The target here offers a binder two kinds of surface at once. Its middle is greasy, a patch of aliphatic and aromatic side chains that would rather be buried than wet. Around that patch sit charged residues of both signs, which want partners of opposite charge. A good binder has to cover the grease without leaving unpaired polar groups in it, and has to put the right charge in the right place around the edge.

The target is the glycerol uptake operon antiterminator regulatory protein, and the binder is a 68-residue helical minibinder.

Target sequence: MILPAIRSMKDLEKFVVTQYSTCVILDMHIGHVSNYIQFLNQHQKSAFIHIDLIKGMSTDEYAAEYIIQRYKVDGIVSTKPKIIKRAKQLGVKTILRTFIIDSNALKKSYELIQSADPDFVEVLPGLLYKAIENIHKVTGKKIIAGGLIEYPEEVEKALAAGATYVTTSNKELWKHCEIK

Starting binder sequence: QDEAYSYLRDLLRYLFEEYFEDYEREYARYRRRYGSDEAMMEAYMAEYPDYFGDEFREIIRRLLRRLR

On the target, the greasy patch includes F99, I101, L124, P125, L127, L128 and L148. The charges around it include R7, D27, K80, R97, K108 and E150. The binder lays its first helix across much of this site, with its fourth helix and the loop before it covering the rest.

Every structure and every outcome below is computed, not measured: the complexes are predicted, and each mutation is judged by how its modelled interface fares. Whether any of these designs really binds is unknown. Each step starts from the best design so far, the incumbent.

### Step 1: position 51

Could Y51→R give the binder a tighter hold on the target? Y51 sits in the loop before helix 4, where it only brushes the target's I101 and D102.

Yes, a tighter hold is predicted, and R51 joins the incumbent. Yet R51 brushes the same two residues, so the contacts don't explain the gain. One possible inference is that a positive charge suits the neighborhood of the negative D102.

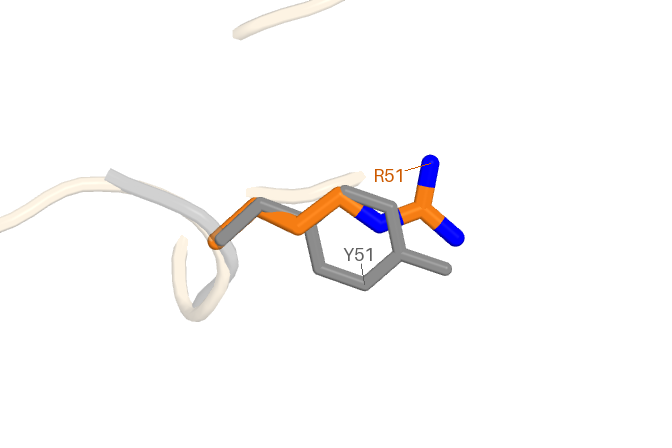
Close-up of Y51→R, with the old side chain in gray and the new one in orange; no target residue, which would be blue, is close enough to be drawn. These views use one predicted model apiece and draw its polar contacts as dashes; the description keeps to bonds found in a majority of the models.

### Step 2: position 7

Say what Y7→I does to the interaction with the target. Y7, on helix 1, lies over the target's F99, L124, P125 and L148, in the heart of the greasy patch.

Nothing notable; the predicted interaction holds, and the incumbent keeps Y7. I7 still covers L124 and L148 and adds G147, but gives up F99 and P125. The likely reason is that one greasy side chain stands in for another here, with the smaller one reaching less of the patch.

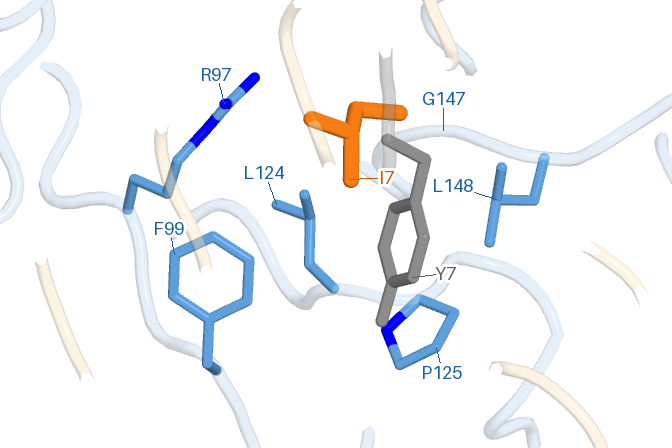
Close-up of Y7→I, with the target's R97, F99, L124, P125, G147 and L148.

### Step 3: positions 17 and 63

Does E17→Y + L63→M disrupt the binder's association with the target? E17, on helix 1, forms a salt bridge with the target's K80. L63, on helix 4, packs against L148.

No, the predicted association is essentially unaffected, and the incumbent stands. Y17 now lies against K80 instead of pairing with its charge, while M63 keeps the contact with L148. Since M is also greasy and flexible, the second swap is plausibly a mild one, though the pair was tested only together.

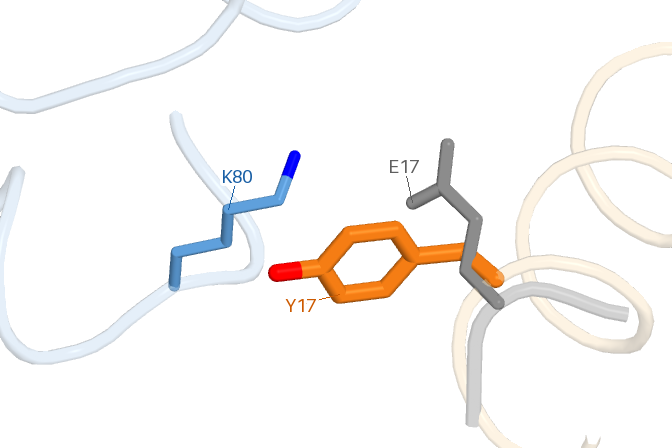
Close-up of E17→Y, with the target's K80.

### Step 4: positions 52 and 55

What happens to binding if we go with F52→I + E55→D? F52, in the loop before helix 4, brushes I101 and D102. E55, at the start of that helix, rests against the target's L128.

Binding is predicted to get weaker, so neither mutation is kept. I52 brushes only I101, and D55 has no steady contact with the target. Both new side chains are smaller than the old ones, which probably leaves the surface less well covered; which of the two matters more can't be told from this step.

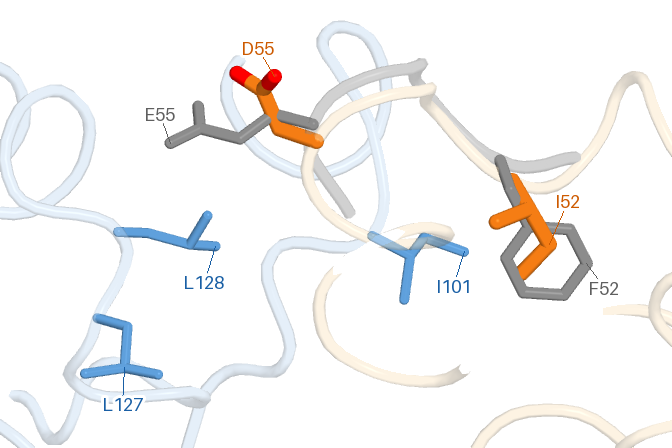
Close-up of F52→I and E55→D, with the target's I101, L127 and L128.

### Step 5: positions 15 and 18

Is L15→A + E18→Y an upgrade? Both residues are on helix 1. L15 touches the target's I101 lightly, and E18 forms a salt bridge with K108.

No, a downgrade, and a large one by prediction; the incumbent is unchanged. A15 no longer reaches the target steadily. Y18 settles against I101 and A105 and its side chain hydrogen-bonds to the backbone of A105, but the salt bridge is gone. The damage may come from lost greasy bulk at 15, from the new ring at 18, or from both.

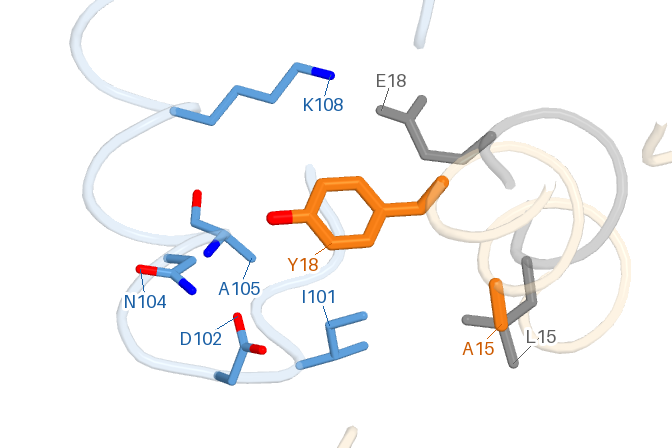
Close-up of L15→A and E18→Y, with the target's I101, D102, N104, A105 and K108.

### Step 6: positions 3 and 11

Could E3→Y + L11→Y give the binder a tighter hold on the target? E3, near the start of helix 1, hydrogen-bonds to S169, both to its side chain and to its backbone. L11, further along, packs against F99.

No, a looser hold is predicted, and the incumbent stays. Y3 rests on S169 and N170 without those hydrogen bonds. Y11 spreads over F99, L124, P125 and L148, ground that Y7 had largely been covering, and Y7 loses its contacts with F99, P125 and L148. A likely inference is that the larger ring at 11 crowds its neighbor, though E3→Y may share the blame.

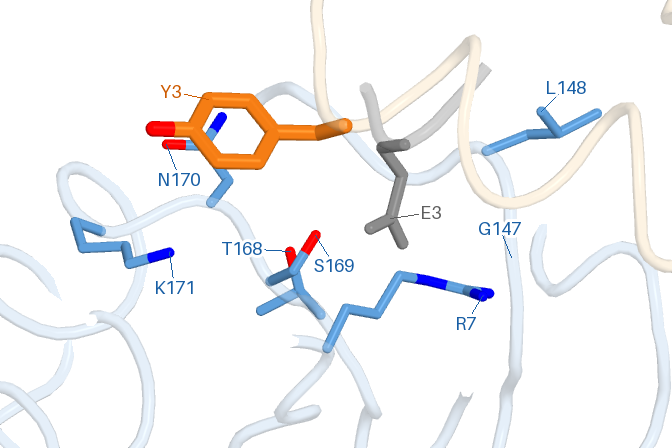
Close-up of E3→Y, with the target's R7, G147, L148, T168, S169, N170 and K171.

### Step 7: positions 14 and 19

Say what Y14→W + Y19→F does to the interaction with the target. Y14 packs against the target's F99, and Y19, one and a half turns further along helix 1, packs against I101.

It tightens the predicted interaction, and both mutations are carried forward. W14 keeps F99 and adds T79 and I101, while F19 holds its place on I101. Plausibly, a broader ring at 14 and a less polar one at 19 suit this greasy surface, but the two arrive together and can't be credited separately.

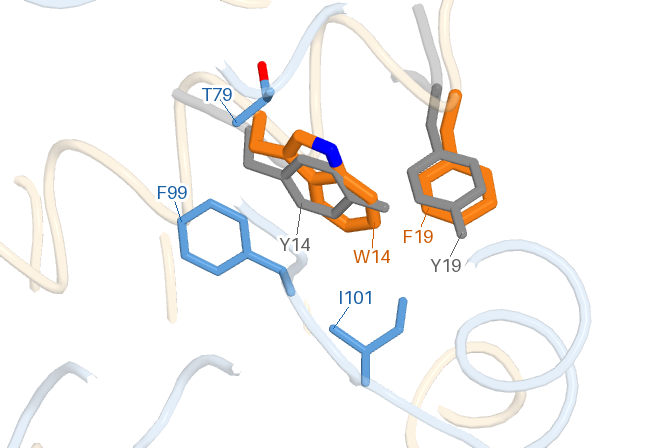
Close-up of Y14→W and Y19→F, with the target's T79, F99 and I101.

### Step 8: position 2

Does D2→E disrupt the binder's association with the target? D2, at the start of helix 1, makes no steady contact with the target, although the positive R7 is nearby.

No, the predicted association is unaffected, and the incumbent keeps D2. E2 is longer by one carbon and just grazes R7. The charge is the same as before and the new touch is slight, which probably explains why so little changes.

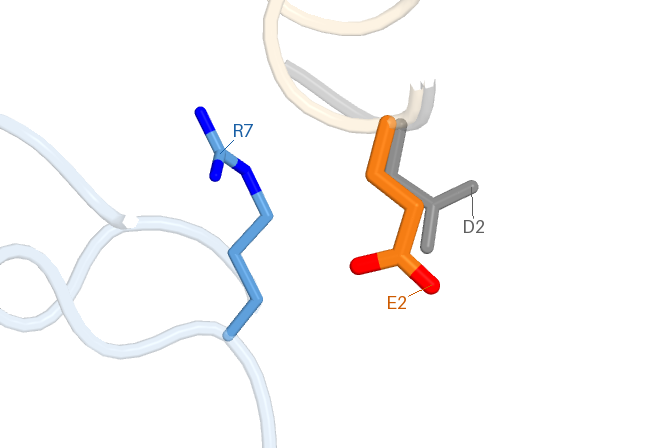
Close-up of D2→E, with the target's R7.

### Step 9: position 52, alone

What happens to binding if we go with F52→E? In the incumbent, F52 still brushes I101 and D102 from its loop.

Binding is predicted to get much weaker, and F52 stays. E52 touches only S103, and the disturbance spreads: F19 comes off I101, G53 loses its backbone-to-backbone hydrogen bond with I101, and E55 leaves L128. The binder's D50 also ends up close to the target's D102, like charge facing like. The likely reason is that a negative side chain is a poor substitute for a greasy ring beside I101 and D102.

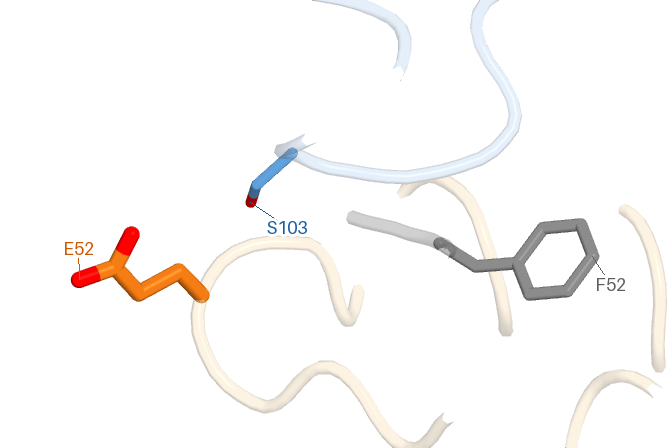
Close-up of F52→E, with the old binder laid onto the new pose and the target's S103 drawn.

### Step 10: position 11, alone

Is L11→F an upgrade? L11 packs against the target's F99 from the middle of helix 1.

No, more of a sidegrade by prediction, so L11 remains. F11 keeps F99 and adds I101, and the binder's F52 now packs on I101 too. The extra contact brings no clear gain; perhaps L already fills this greasy spot well enough.

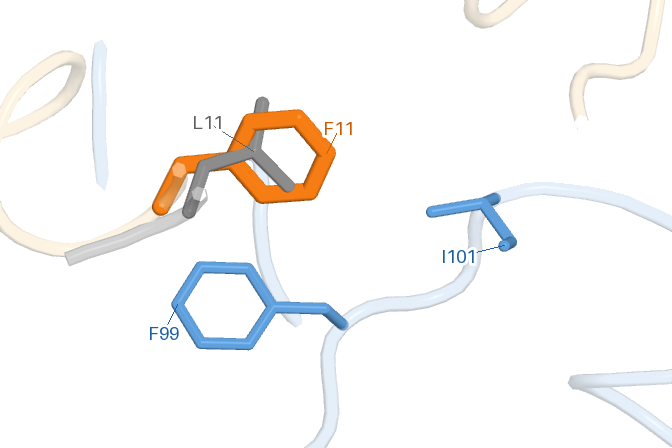
Close-up of L11→F, with the target's F99 and I101.

### Step 11: position 7 again

Could Y7→F give the binder a tighter hold on the target? Y7 covers F99, L124, P125 and L148, and its hydroxyl has no hydrogen-bonding partner on the target in the incumbent.

Yes, a tighter hold is predicted, and F7 is carried forward. It keeps all four contacts and adds G147, even though R13 elsewhere loses its hydrogen bonds to T59 and to the backbone of D52. The likely reason is that F keeps the ring while dropping a polar group that was sitting unpaired against grease.

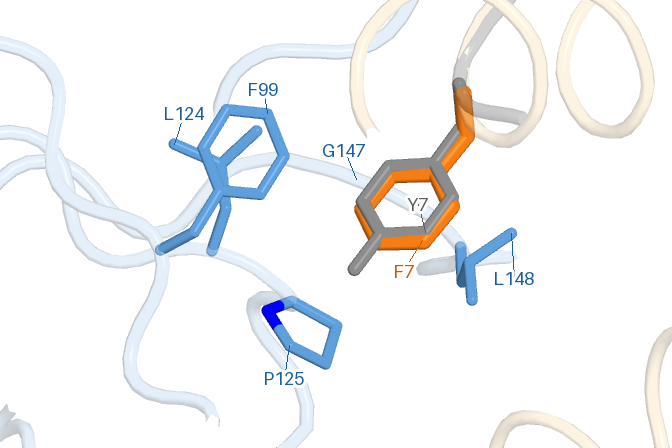
Close-up of Y7→F, with the target's F99, L124, P125, G147 and L148.

### Step 12: position 3, alone

Say what E3→M does to the interaction with the target. E3 now hydrogen-bonds to the side chain of S169.

Nothing notable; the interaction is predicted to hold, and E3 stays. M3 gives up that hydrogen bond and lies against E150 instead. One polar contact has been traded for a greasy one of, it seems, similar worth.

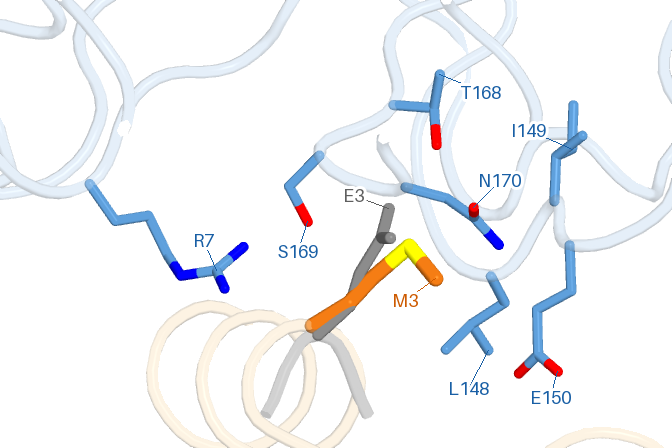
Close-up of E3→M, with the target's R7, L148, I149, E150, T168, S169 and N170.

### Step 13: position 4

Does A4→L disrupt the binder's association with the target? A4, on helix 1, is small and only skims L148.

No, the predicted association is unaffected, and A4 is kept. L4 skims L148 and E150. The added bulk finds no firm packing, which probably accounts for the lack of benefit.

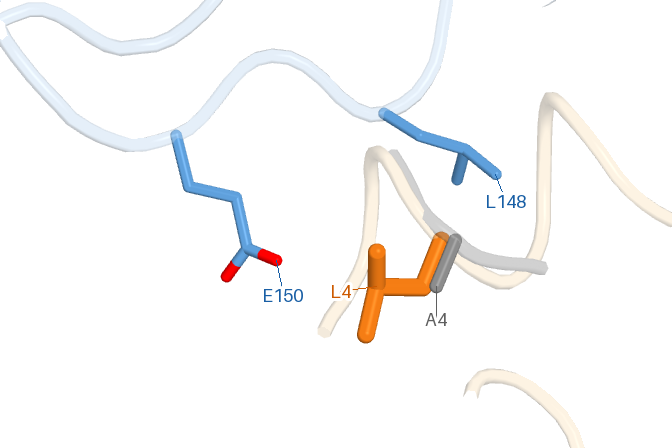
Close-up of A4→L, with the target's L148 and E150.

### Step 14: position 38

What happens to binding if we go with E38→A? E38 is on helix 3 and has no steady contact with the target.

Nothing really; it's predicted to be roughly unchanged, and the incumbent keeps E38. A38 has no steady contact either. A side chain away from the interface likely has little say in it.

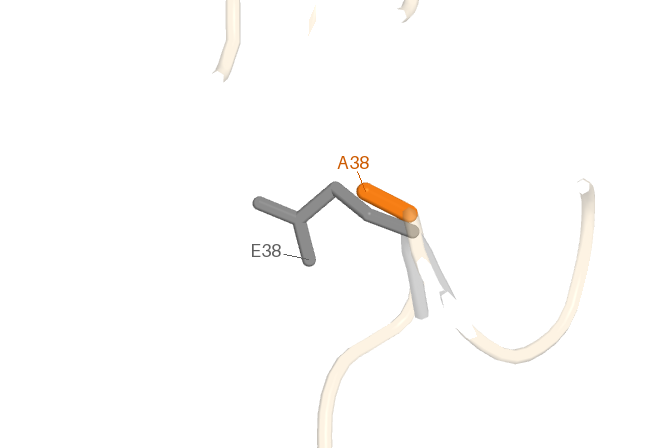
Close-up of E38→A; no target residue is close enough to be drawn.

### Step 15: position 10

Is D10→A an upgrade? D10, on helix 1, forms a salt bridge with the target's R97 and packs against L53.

No, more of a sidegrade by prediction, and D10 stays. A10 only grazes R97 and F99. Losing a salt bridge at so little predicted cost suggests that this one adds little to the hold.

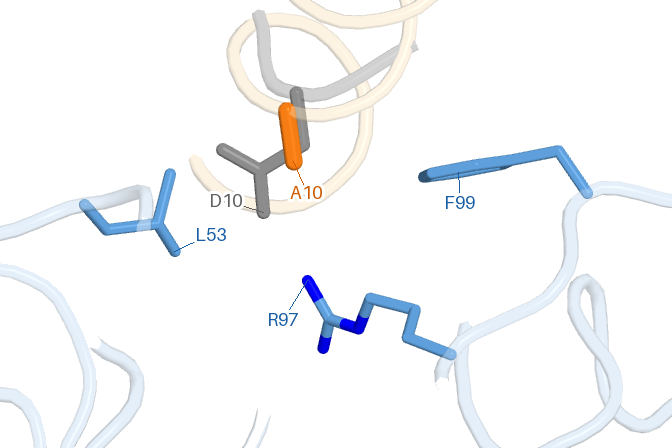
Close-up of D10→A, with the target's L53, R97 and F99.

### Step 16: positions 3 and 9

Could E3→M + R9→A give the binder a tighter hold on the target? E3 hydrogen-bonds to S169, and R9 forms a salt bridge with D27.

No, the predicted hold stays similar, and the incumbent keeps both residues. M3 packs against E150 and N170, while A9 has no steady contact. E3→M alone also changed little, so the R9 salt bridge, too, seems to be worth little here.

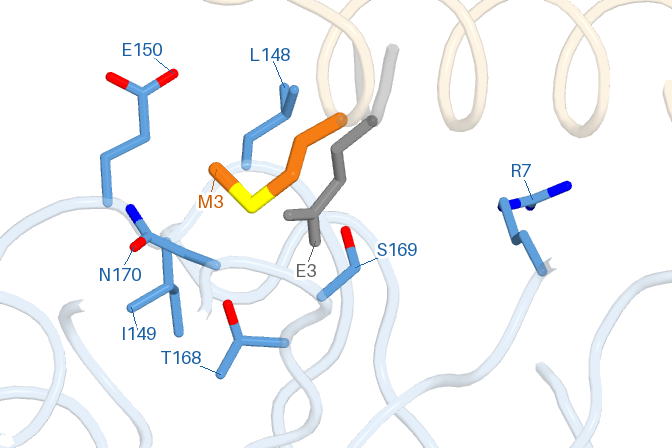
Close-up of E3→M, with the target's R7, L148, I149, E150, T168, S169 and N170.

### Step 17: position 18, alone

Say what E18→S does to the interaction with the target. E18 pairs its negative charge with the target's K108.

Nothing notable; the interaction is predicted to hold, and E18 is retained. S18 has no steady contact, so the salt bridge goes without clear cost. That makes its loss an unlikely sole cause of the large drop seen with L15→A + E18→Y.

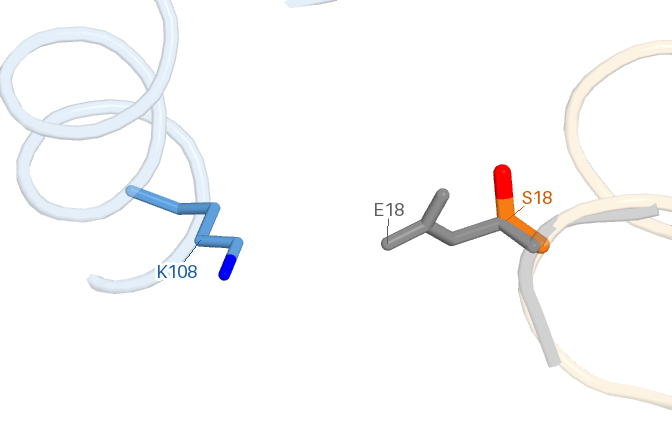
Close-up of E18→S, with the target's K108.

### What this target wants from a binder

The best design overall is the one reached with Y7→F, which also carries Y51→R, Y14→W and Y19→F. It is predicted to be far better than the start.

Final binder sequence: QDEAYSFLRDLLRWLFEEFFEDYEREYARYRRRYGSDEAMMEAYMAEYPDRFGDEFREIIRRLLRRLR

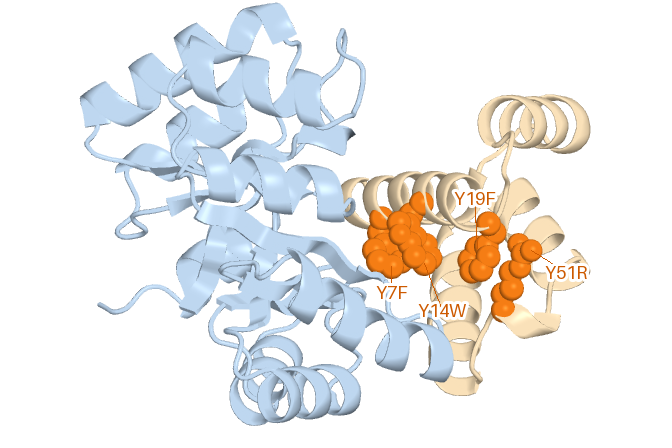
The whole final complex, with the target in pale blue, the binder in pale orange, and the side chains that differ from the start as orange spheres.

The predictions favor a greasy, well-fitted face on helix 1. Position 7 wants a nonpolar aromatic: F is predicted to beat Y, while I only matches Y. Positions 14 and 19 look well served by W and F, though that pair was tested only together. At 11, L and F do equally well, and Y fared worse in company with E3→Y. L15 is best left alone, since the one step that trimmed it lost heavily, even if E18→Y may have contributed.

The loop before helix 4 also matters. Position 52 should stay F: E is predicted to be very harmful there, and I did worse alongside E55→D. R at 51 helps, for reasons the contacts don't show. On helix 4, F56, I59 and L63 cover more of the greasy patch; of these only L63 was varied, and M passed there alongside E17→Y.

The charges around the edge are more forgiving. Salt bridges from D10 and E18 can each go with little predicted change, as can the one from R9 alongside E3→M, and the one from E17 when Y replaces it alongside L63→M. They suit their partners' charges, but the predictions give little reason to expect much from them singly. What to avoid is a negative charge at position 52, lost bulk where the binder meets I101, and a larger ring that may push a well-placed neighbor aside.